# A minibinder at the surface of a MEKHLA domain

The target was a bacterial MEKHLA domain-containing protein.

Target sequence: MIDPGFHALLTSCHLRLVGTPLGRPEATGEWLYEDAPFGLLAHDASPDPLFTYANRIAQRCFEYGWEEFVGMPSRLSALPGGRESRQELLDAVARDGYATGYRGLRVAKSGRRFWVEDLTMWNLLGADGALVGQAAAFHRWRDA

Starting binder: RPPNYTMDEIDRLAAEAAERLGLTYYSRDYMRAIFEFLLERVENPDIRAYLREMLERMARYER

Co-folded model of the target and the binder:
């Protein structure tokens, strides 16, 4: 399901750009996916990005399984009224490398509204330094 | 030149299509159906190009 190289990309970019380990020192891909105490998401680098990754907590919060989540446009996880603000965050992160402390309203598959909070977003950079996507870790969530 | 549409316009078309198709959420499979429905009906060539590109990109994840 998940490319081991992709987890290494998540962790190395977080350390490089945010300056701290993702979750804990030497976090494994399995821990990030199955056991990490935060939601973890990624999308590709296109102008209208598609989700490329969602860990177990993110899947529970949004109520989408992996096969439903990967390949869906990530902008549609935000309520219509919050999509412009979300886009401003994505643009700032693309320019600056990362951002922390974001809070945003999201919508789950059932229509349930919930907050993602204490969210860090960072760029995913390939070996040549090219932007290949962005990732987000949200450390708190609560029903709206 | 910038494309002759906005993302708000795309979102409105997608919501109308979703209603017409009886779809209530935005999984990959439902978004594919929505975009295919729109591609058969929308005349704006810039929107059609957007829809084709999104469908091609989404198809890469169907494994």
């Amino acid at each position: 399901m998940i490319d081991p190289g992709f987890h290494a990309l998540l962790t190395s970019c977080h350390l490089r750009l945010v300056g701290t380990p993702l979750g804990r020192p030497e976090a494994t891909g399995e821990w990030l996916y199955e056991d990490a105490p935060f939601g973890l998401l990624a999308h590709d680098a296109s102008p209208d990005p598609l989700f490329t990754y969602a860990n177990r907590i993110a899947q529970r919060c949004f109520e989408y399984g992996w096969e439903e989540f990967v390949g869906m446009p990530s902008r549609l996880s935000a309520l219509p009224g919050g999509r412009e603000s979300r886009q401003e965050l994505l643009d700032a992160v693309a320019r600056d490398g990362y951002a922390t402390g974001y809070r945003g309203l999201r919508v789950a598959k059932s229509g349930r509204r919930f907050w993602v909070e204490d969210l860090t977003m960072w760029n995913l950079l390939g070996a040549d330094g090219a932007l290949v996507g962005q990732a987000a870790a949200f450390h708190r969530w609560r029903d709206a | 030149r910038p494309p002759n549409y906005t993302m708000d316009e795309i979102d409105r078309l997608a919501a109308e299509a979703a209603e017409r198709l009886g779809l209530t959420y935005y999984s990959r499979d439902y978004m594919r159906a929505i975009f295919e429905f729109l591609l058969e009906r929308v005349e704006n060539p810039d929107i059609r190009a957007y829809l084709r590109e999104m469908l091609e990109r989404m198809a890469r994840y169907e494994r």

Every structure here was a model, and every effect on binding was predicted from those models, not measured.

## The binder's loop and flanking helices

The first design substituted Y26→I in the binder's loop and M54→H in helix 3, and was predicted to diminish binding sharply. In the starting binder, our template for now, Y26 made a backbone hydrogen bond to target Y64 and rested against target L76, while M54 lay against target D48. The variant could not be placed reliably on the target, and either substitution could have been responsible.

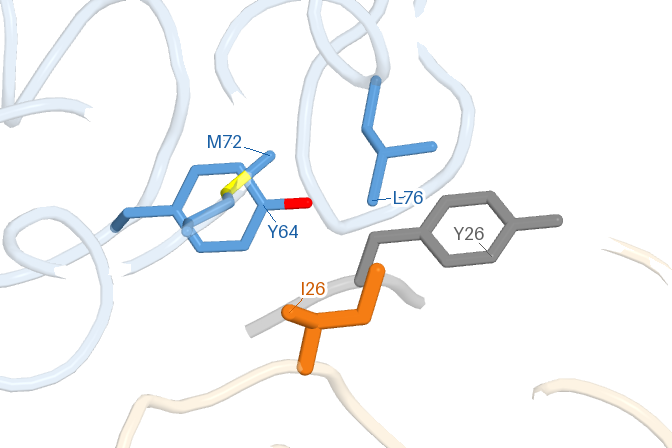
Y26→I beside target Y64, M72 and L76, with the old side chain gray, the new one orange and the target's residues blue. Dashes in these pictures mark polar contacts in a single prediction; the text follows the consensus of the predictions, so the two can differ.

Next came A14→E in helix 1 and D29→R in helix 2, which together were predicted to boost binding. A14 had lacked a lasting contact, but the longer, acidic E14 formed a salt bridge with target R75, already a partner of binder D11. Binder Y50 also gained a hydrogen bond to that arginine. Position 29 had no stable partner before or after, so the contacts around R75 offered the likelier explanation, though neither substitution was tested alone. This design became the template.

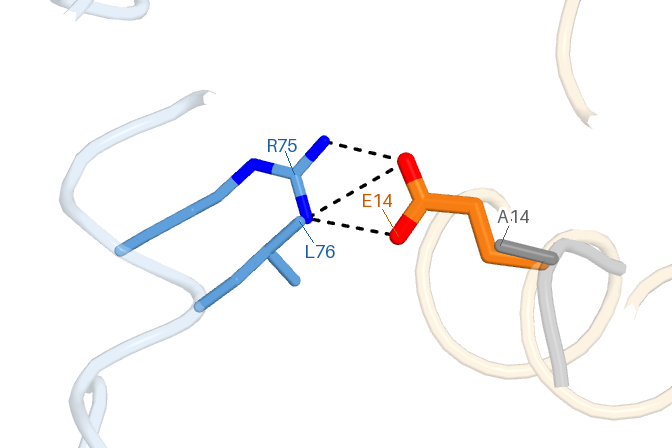
A14→E with target R75 and L76.

With Y25→W in the loop and Y61→T in helix 3, predicted binding diminished greatly. Y25 had leaned on target K109, and Y61 had covered target L50, V70 and G71. No trustworthy complex emerged. Threonine may have been too short to cover that patch, or tryptophan too bulky for the loop.

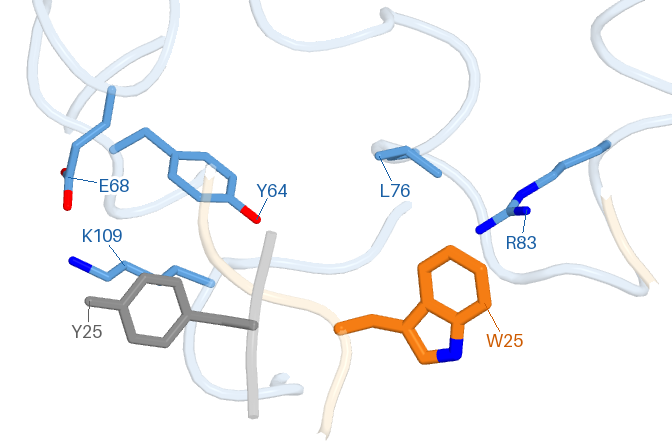
Y25→W among target Y64, E68, L76, R83 and K109.

## The start of helix 2 and the face of helix 3

Pairing S27→I in the loop with R28→N in helix 2 was predicted to diminish binding severely. S27 had sat against target E68. R28 had hydrogen-bonded to the backbone of target E67 and V70, while its own backbone bonded to that of E68. The variant's position was uncertain, but asparagine plausibly lacked the reach that lets arginine donate hydrogen bonds to separate backbone carbonyls.

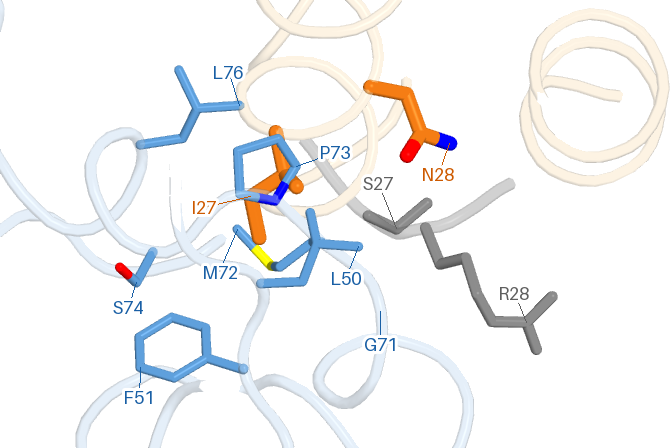
R28→N and S27→I laid onto the template's pose, with target residues including L50, G71, M72 and P73.

Another design combined R28→T with M58→W in helix 3. Expected binding fell steeply, and no dependable arrangement was found. Threonine probably could not reach the target backbone as R28 had, and a rigid tryptophan may have crowded target L50, where the flexible M58 had rested.

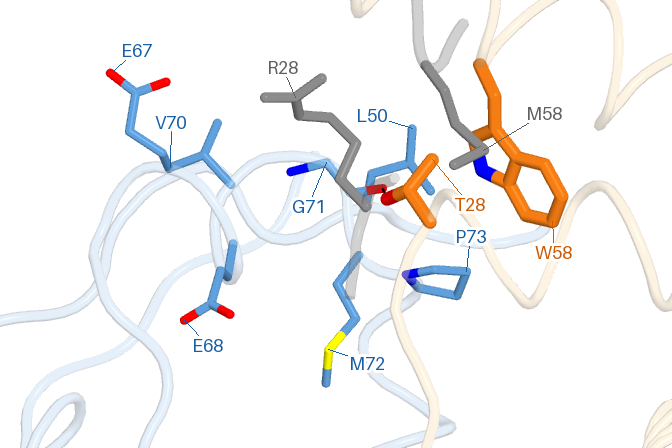
R28→T and M58→W near target L50, E67, E68 and V70.

What about Y26→I together with R57→M in helix 3? The pair was predicted to diminish binding heavily. R57 had formed a salt bridge with target D44, hydrogen-bonded to target S46 and the backbone of D48, and lain along L50. Methionine offers a long chain without the charge or the hydrogen-bond donors. Still, the binder had no clear placement, and losing the Y26 ring beside target L76 might also have mattered.

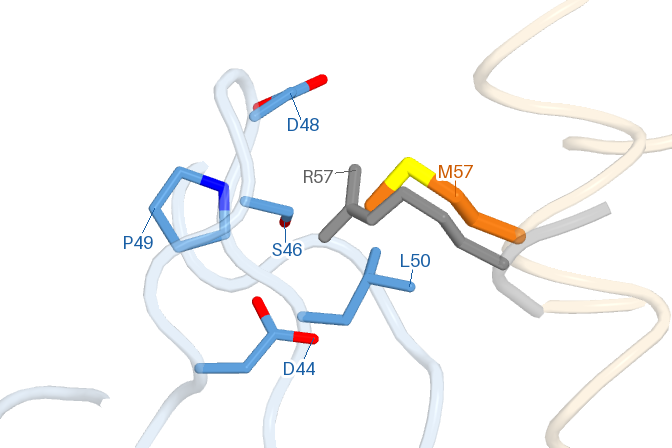
R57→M with target D44, S46, D48, P49 and L50.

Substituting S27→M along with M31→I in helix 2 brought a large drop in computed binding. S27 had touched target E68, and M31 had nestled against target P73 and L76. The new contacts could not be established. A longer residue at 27 may have lacked room, or the branched isoleucine may have fitted that nonpolar patch less well than methionine.

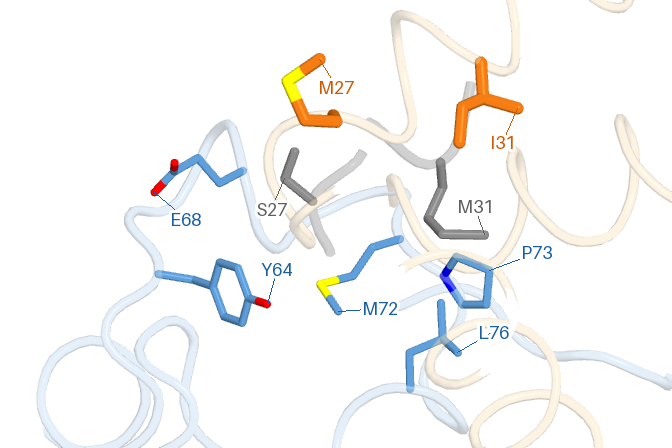
S27→M and M31→I superimposed on the template's pose, beside target Y64, E68, M72, P73 and L76.

## Around target Y64, E68 and D44

The loop substitutions T24→I and S27→G were predicted to diminish binding. T24 had grazed target K109, whereas I24 found no consistent partner. G27 gave up the serine's contact with target E68 and only brushed Y64 and M72. Binder M31 also lost its contact with target P73, suggesting that changes in the loop could loosen the neighbouring helix.

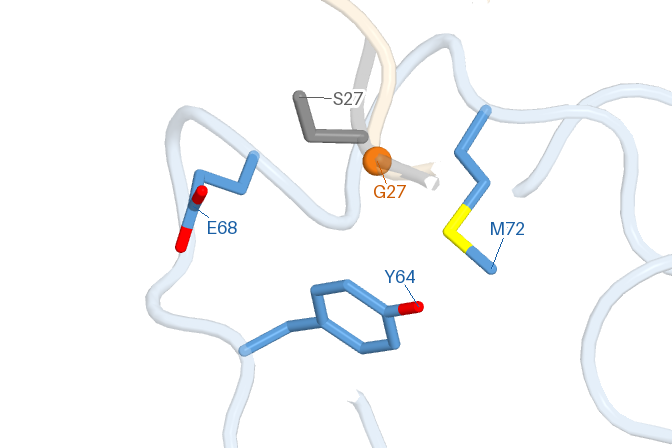
S27→G with target Y64, E68 and M72.

When Y26→F was joined to R57→I, modelled binding diminished markedly. F26 kept both the backbone hydrogen bond to target Y64 and the contact with L76. I57 still touched target S46 and L50, but the salt bridge to D44 and the hydrogen bonds to S46 and D48 were gone. Binder E14 also came near the like-charged target D48, and new contacts from binder R28 and E53 to target V70 and P47, respectively, did not compensate. The lost polar network seemed the likeliest cause, although R57→I was not tested alone.

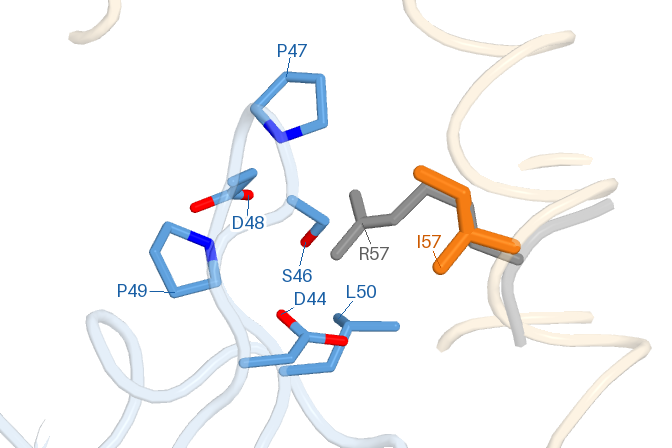
R57→I beside target D44, S46, P47, D48 and L50.

A design carrying E14→V and S27→G left predicted binding about the same. Target R75 lost its salt bridge with binder position 14 and its hydrogen bond with binder Y50. Meanwhile, G27 skimmed target Y64, E68 and M72, binder Y25 settled against Y64, and binder R28 against E68. Gains around the loop may have offset the losses at R75, or both effects may have been small. The template stayed as it was.

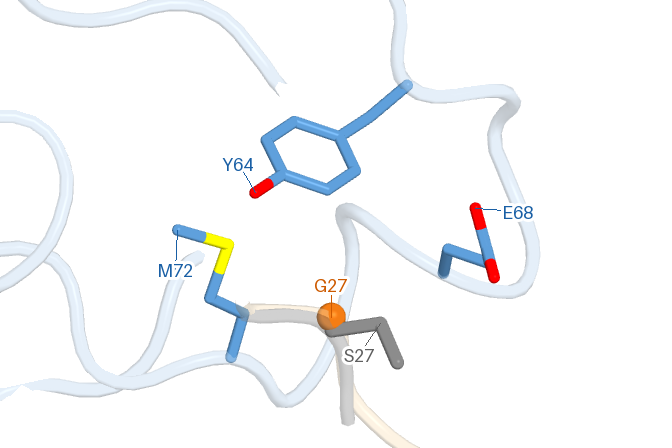
S27→G near target Y64, E68 and M72.

Then Y25→G was combined with S27→G, and the pair was predicted to boost binding greatly. Where Y25 had leaned on target K109, G25 made only light contact with K109 and Y64. G27 likewise replaced the serine's contact at target E68 with glancing ones. The added contacts belonged to their neighbours: binder Y26 now met target M72, and binder R28 lay against target E68, although binder Y50 no longer rested on target D48.

Glycine takes little room and allows unusual backbone angles, so the loop may have seated itself more closely. S27→G had brought no net gain with other partners, which pointed to Y25→G or to the combination. Both glycines were carried forward in the new template.

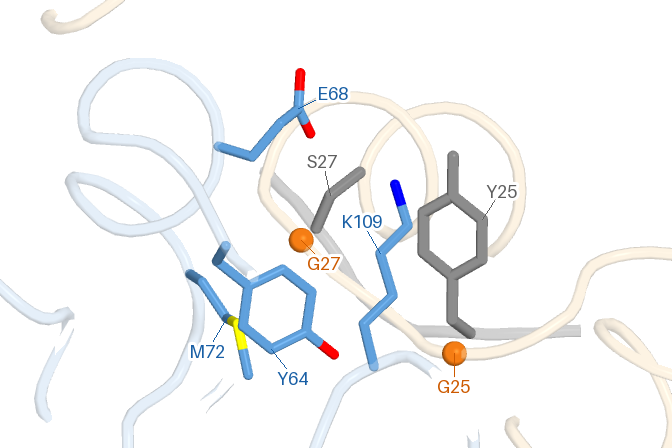
S27→G and Y25→G with target Y64, E68, M72 and K109.

## The contacts of helices 2 and 3

On that template, I10→M in helix 1 and R29→Y in helix 2 were predicted to diminish binding substantially. R29, initially without a partner, had by now engaged target E68 through a salt bridge and a backbone hydrogen bond. Y29 touched target E67 and E68 and hydrogen-bonded to E67, but a neutral ring could not supply the charge pairing, which may explain the decline. However, M10 also lost the faint contact that I10 had made with target R75, and binder Y26 slipped off target M72.

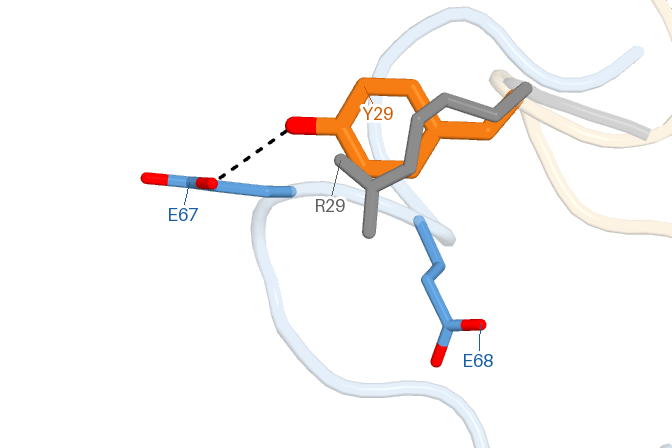
R29→Y facing target E67 and E68.

For R28→Y with M58→S, the prediction was greatly diminished binding. No credible bound structure was obtained. Tyrosine probably could not reproduce the arginine's hydrogen bonds to the backbone of target E67 and V70, and serine offered target L50 little nonpolar surface. Every replacement of R28 had fared poorly, though always alongside another substitution.

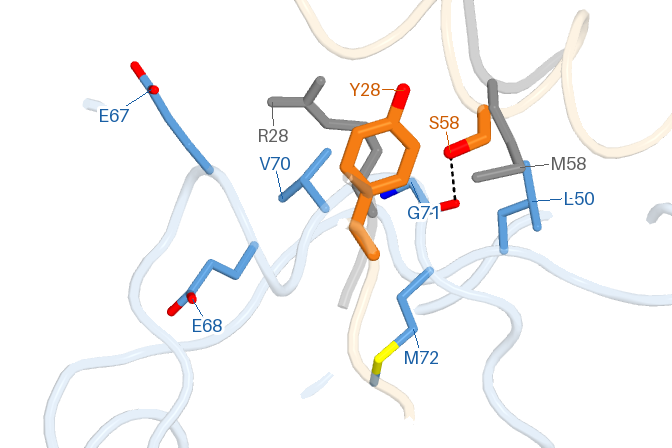
R28→Y and M58→S among target L50, E67, E68, V70 and G71.

The combination of G27→I and R29→S cut expected binding drastically, and left the binder's placement unresolved. Isoleucine put a branched side chain where glycine had lain close to target Y64, E68 and M72, while serine removed the charge that had paired with E68. Crowding, the missing salt bridge or both could have accounted for the result.

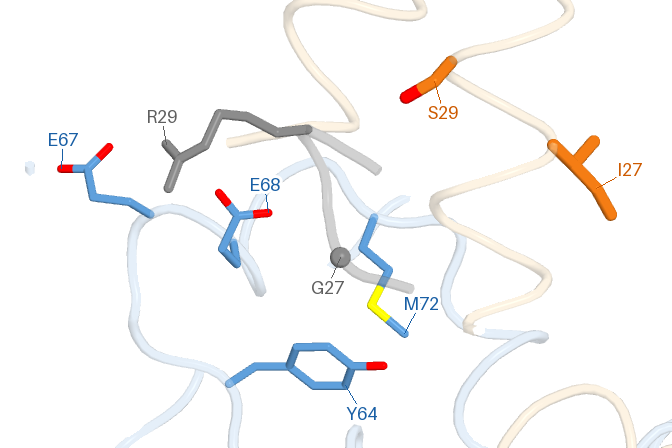
G27→I and R29→S laid onto the template's pose, with target Y64, E67, E68 and M72.

Bringing in G27→N and R57→H was predicted to diminish binding by a wide margin. Without a reliable complex, the reasons could only be inferred. Histidine, shorter than arginine and mostly neutral, was unlikely to maintain the bonds to target D44, S46 and D48. Asparagine also added bulk to the loop beside target E68.

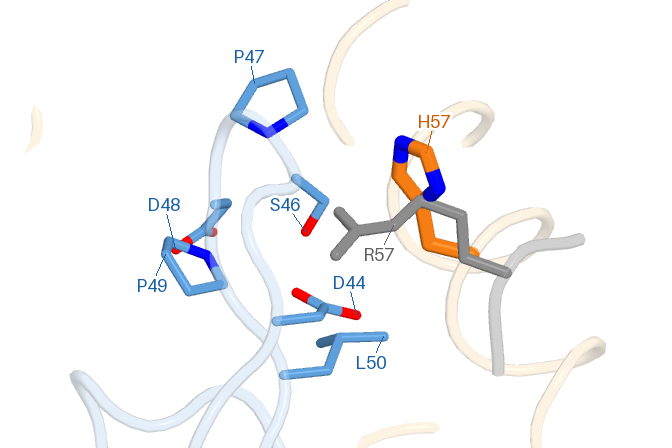
R57→H near target D44, S46, D48 and L50.

Adjacent substitutions in helix 3, R57→M and M58→L, strongly diminished computed binding. Both original residues had touched target L50, and both replacements were nonpolar, yet the variant found no convincing position. As in the other designs lacking R57, the loss of its polar bonds was a plausible cause, though leucine's different shape may have contributed.

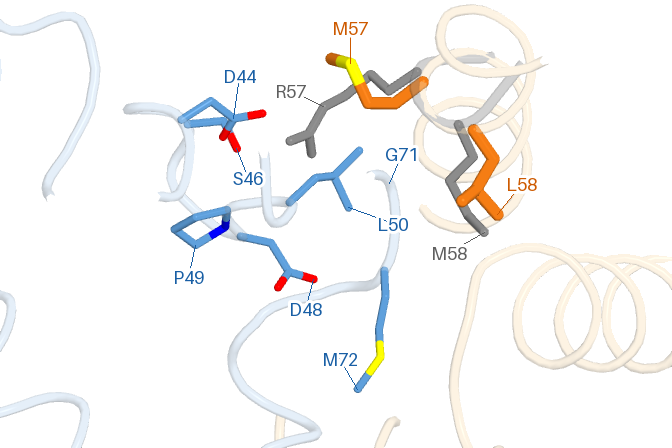
R57→M and M58→L overlaid on the template's pose, with target residues including D44, S46, D48 and L50.

In helix 2, Y30→N and F35→Y were together predicted to boost binding. F35 had only skirted target P73 and R75, whereas Y35, with its added hydroxyl, hydrogen-bonded to R75. N30 gave up the contact that Y30 had made with target K109. Elsewhere, binder Y26 lost its contact with target M72, and binder M58 its contact with target L50. The new hydrogen bond may have outweighed these losses, or removing the ring at 30 may have left the loop more room beside K109. Both substitutions were kept.

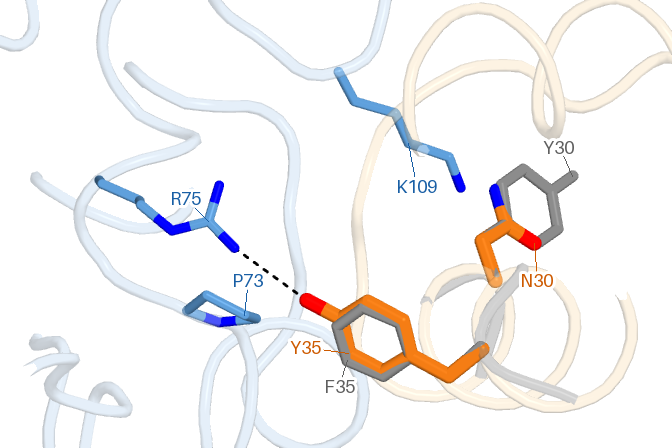
F35→Y and Y30→N with target P73, R75 and K109.

## The interface as a whole

That last design was the best of the series, with predicted binding far above that of the starting binder. It carried A14→E, Y25→G, S27→G, D29→R, Y30→N and F35→Y.

Final binder: RPPNYTMDEIDRLEAEAAERLGLTGYGRRNMRAIYEFLLERVENPDIRAYLREMLERMARYER

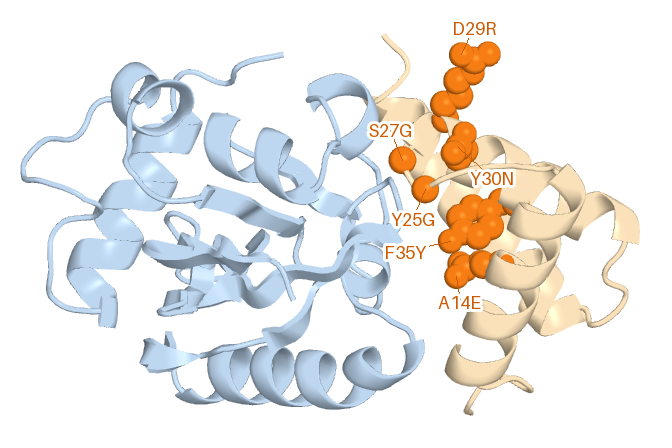
The final complex, with the target pale blue, the binder pale orange and the side chains that differ from the start as orange spheres.

So what did this target want from a binder? The predictions favored arginine at binder positions 28 and 57. In the final model, R28 bonded to the target backbone at E67, E68 and V70 and formed a salt bridge with E67, while R57 engaged target D44, S46 and D48. Around target R75, they favored acids and hydroxyls: binder D11 and E14 for salt bridges, with D11 also reaching target R83, and binder Y35 and Y50 for hydrogen bonds.

In the loop, the favored pattern was an aromatic residue between glycines. Binder Y26 rested on target L76 and bonded through its backbone to target Y64, while the backbone of G25 bonded to that of target K109. Nonpolar cover came from binder M31 over target P73 and L76, M54 beside target P73, and Y61 over target V70 and G71. Arginine was also favored at binder position 29, although its pairing with target E68 appeared in only some models.

Because substitutions came in pairs, each preference remained an inference. With that caution, the predictions argued against replacing the binder's arginines at 28, 29 or 57, putting anything larger than serine at 27, enlarging the ring at 25, or trading the rings at 26 and 61 for short, branched side chains.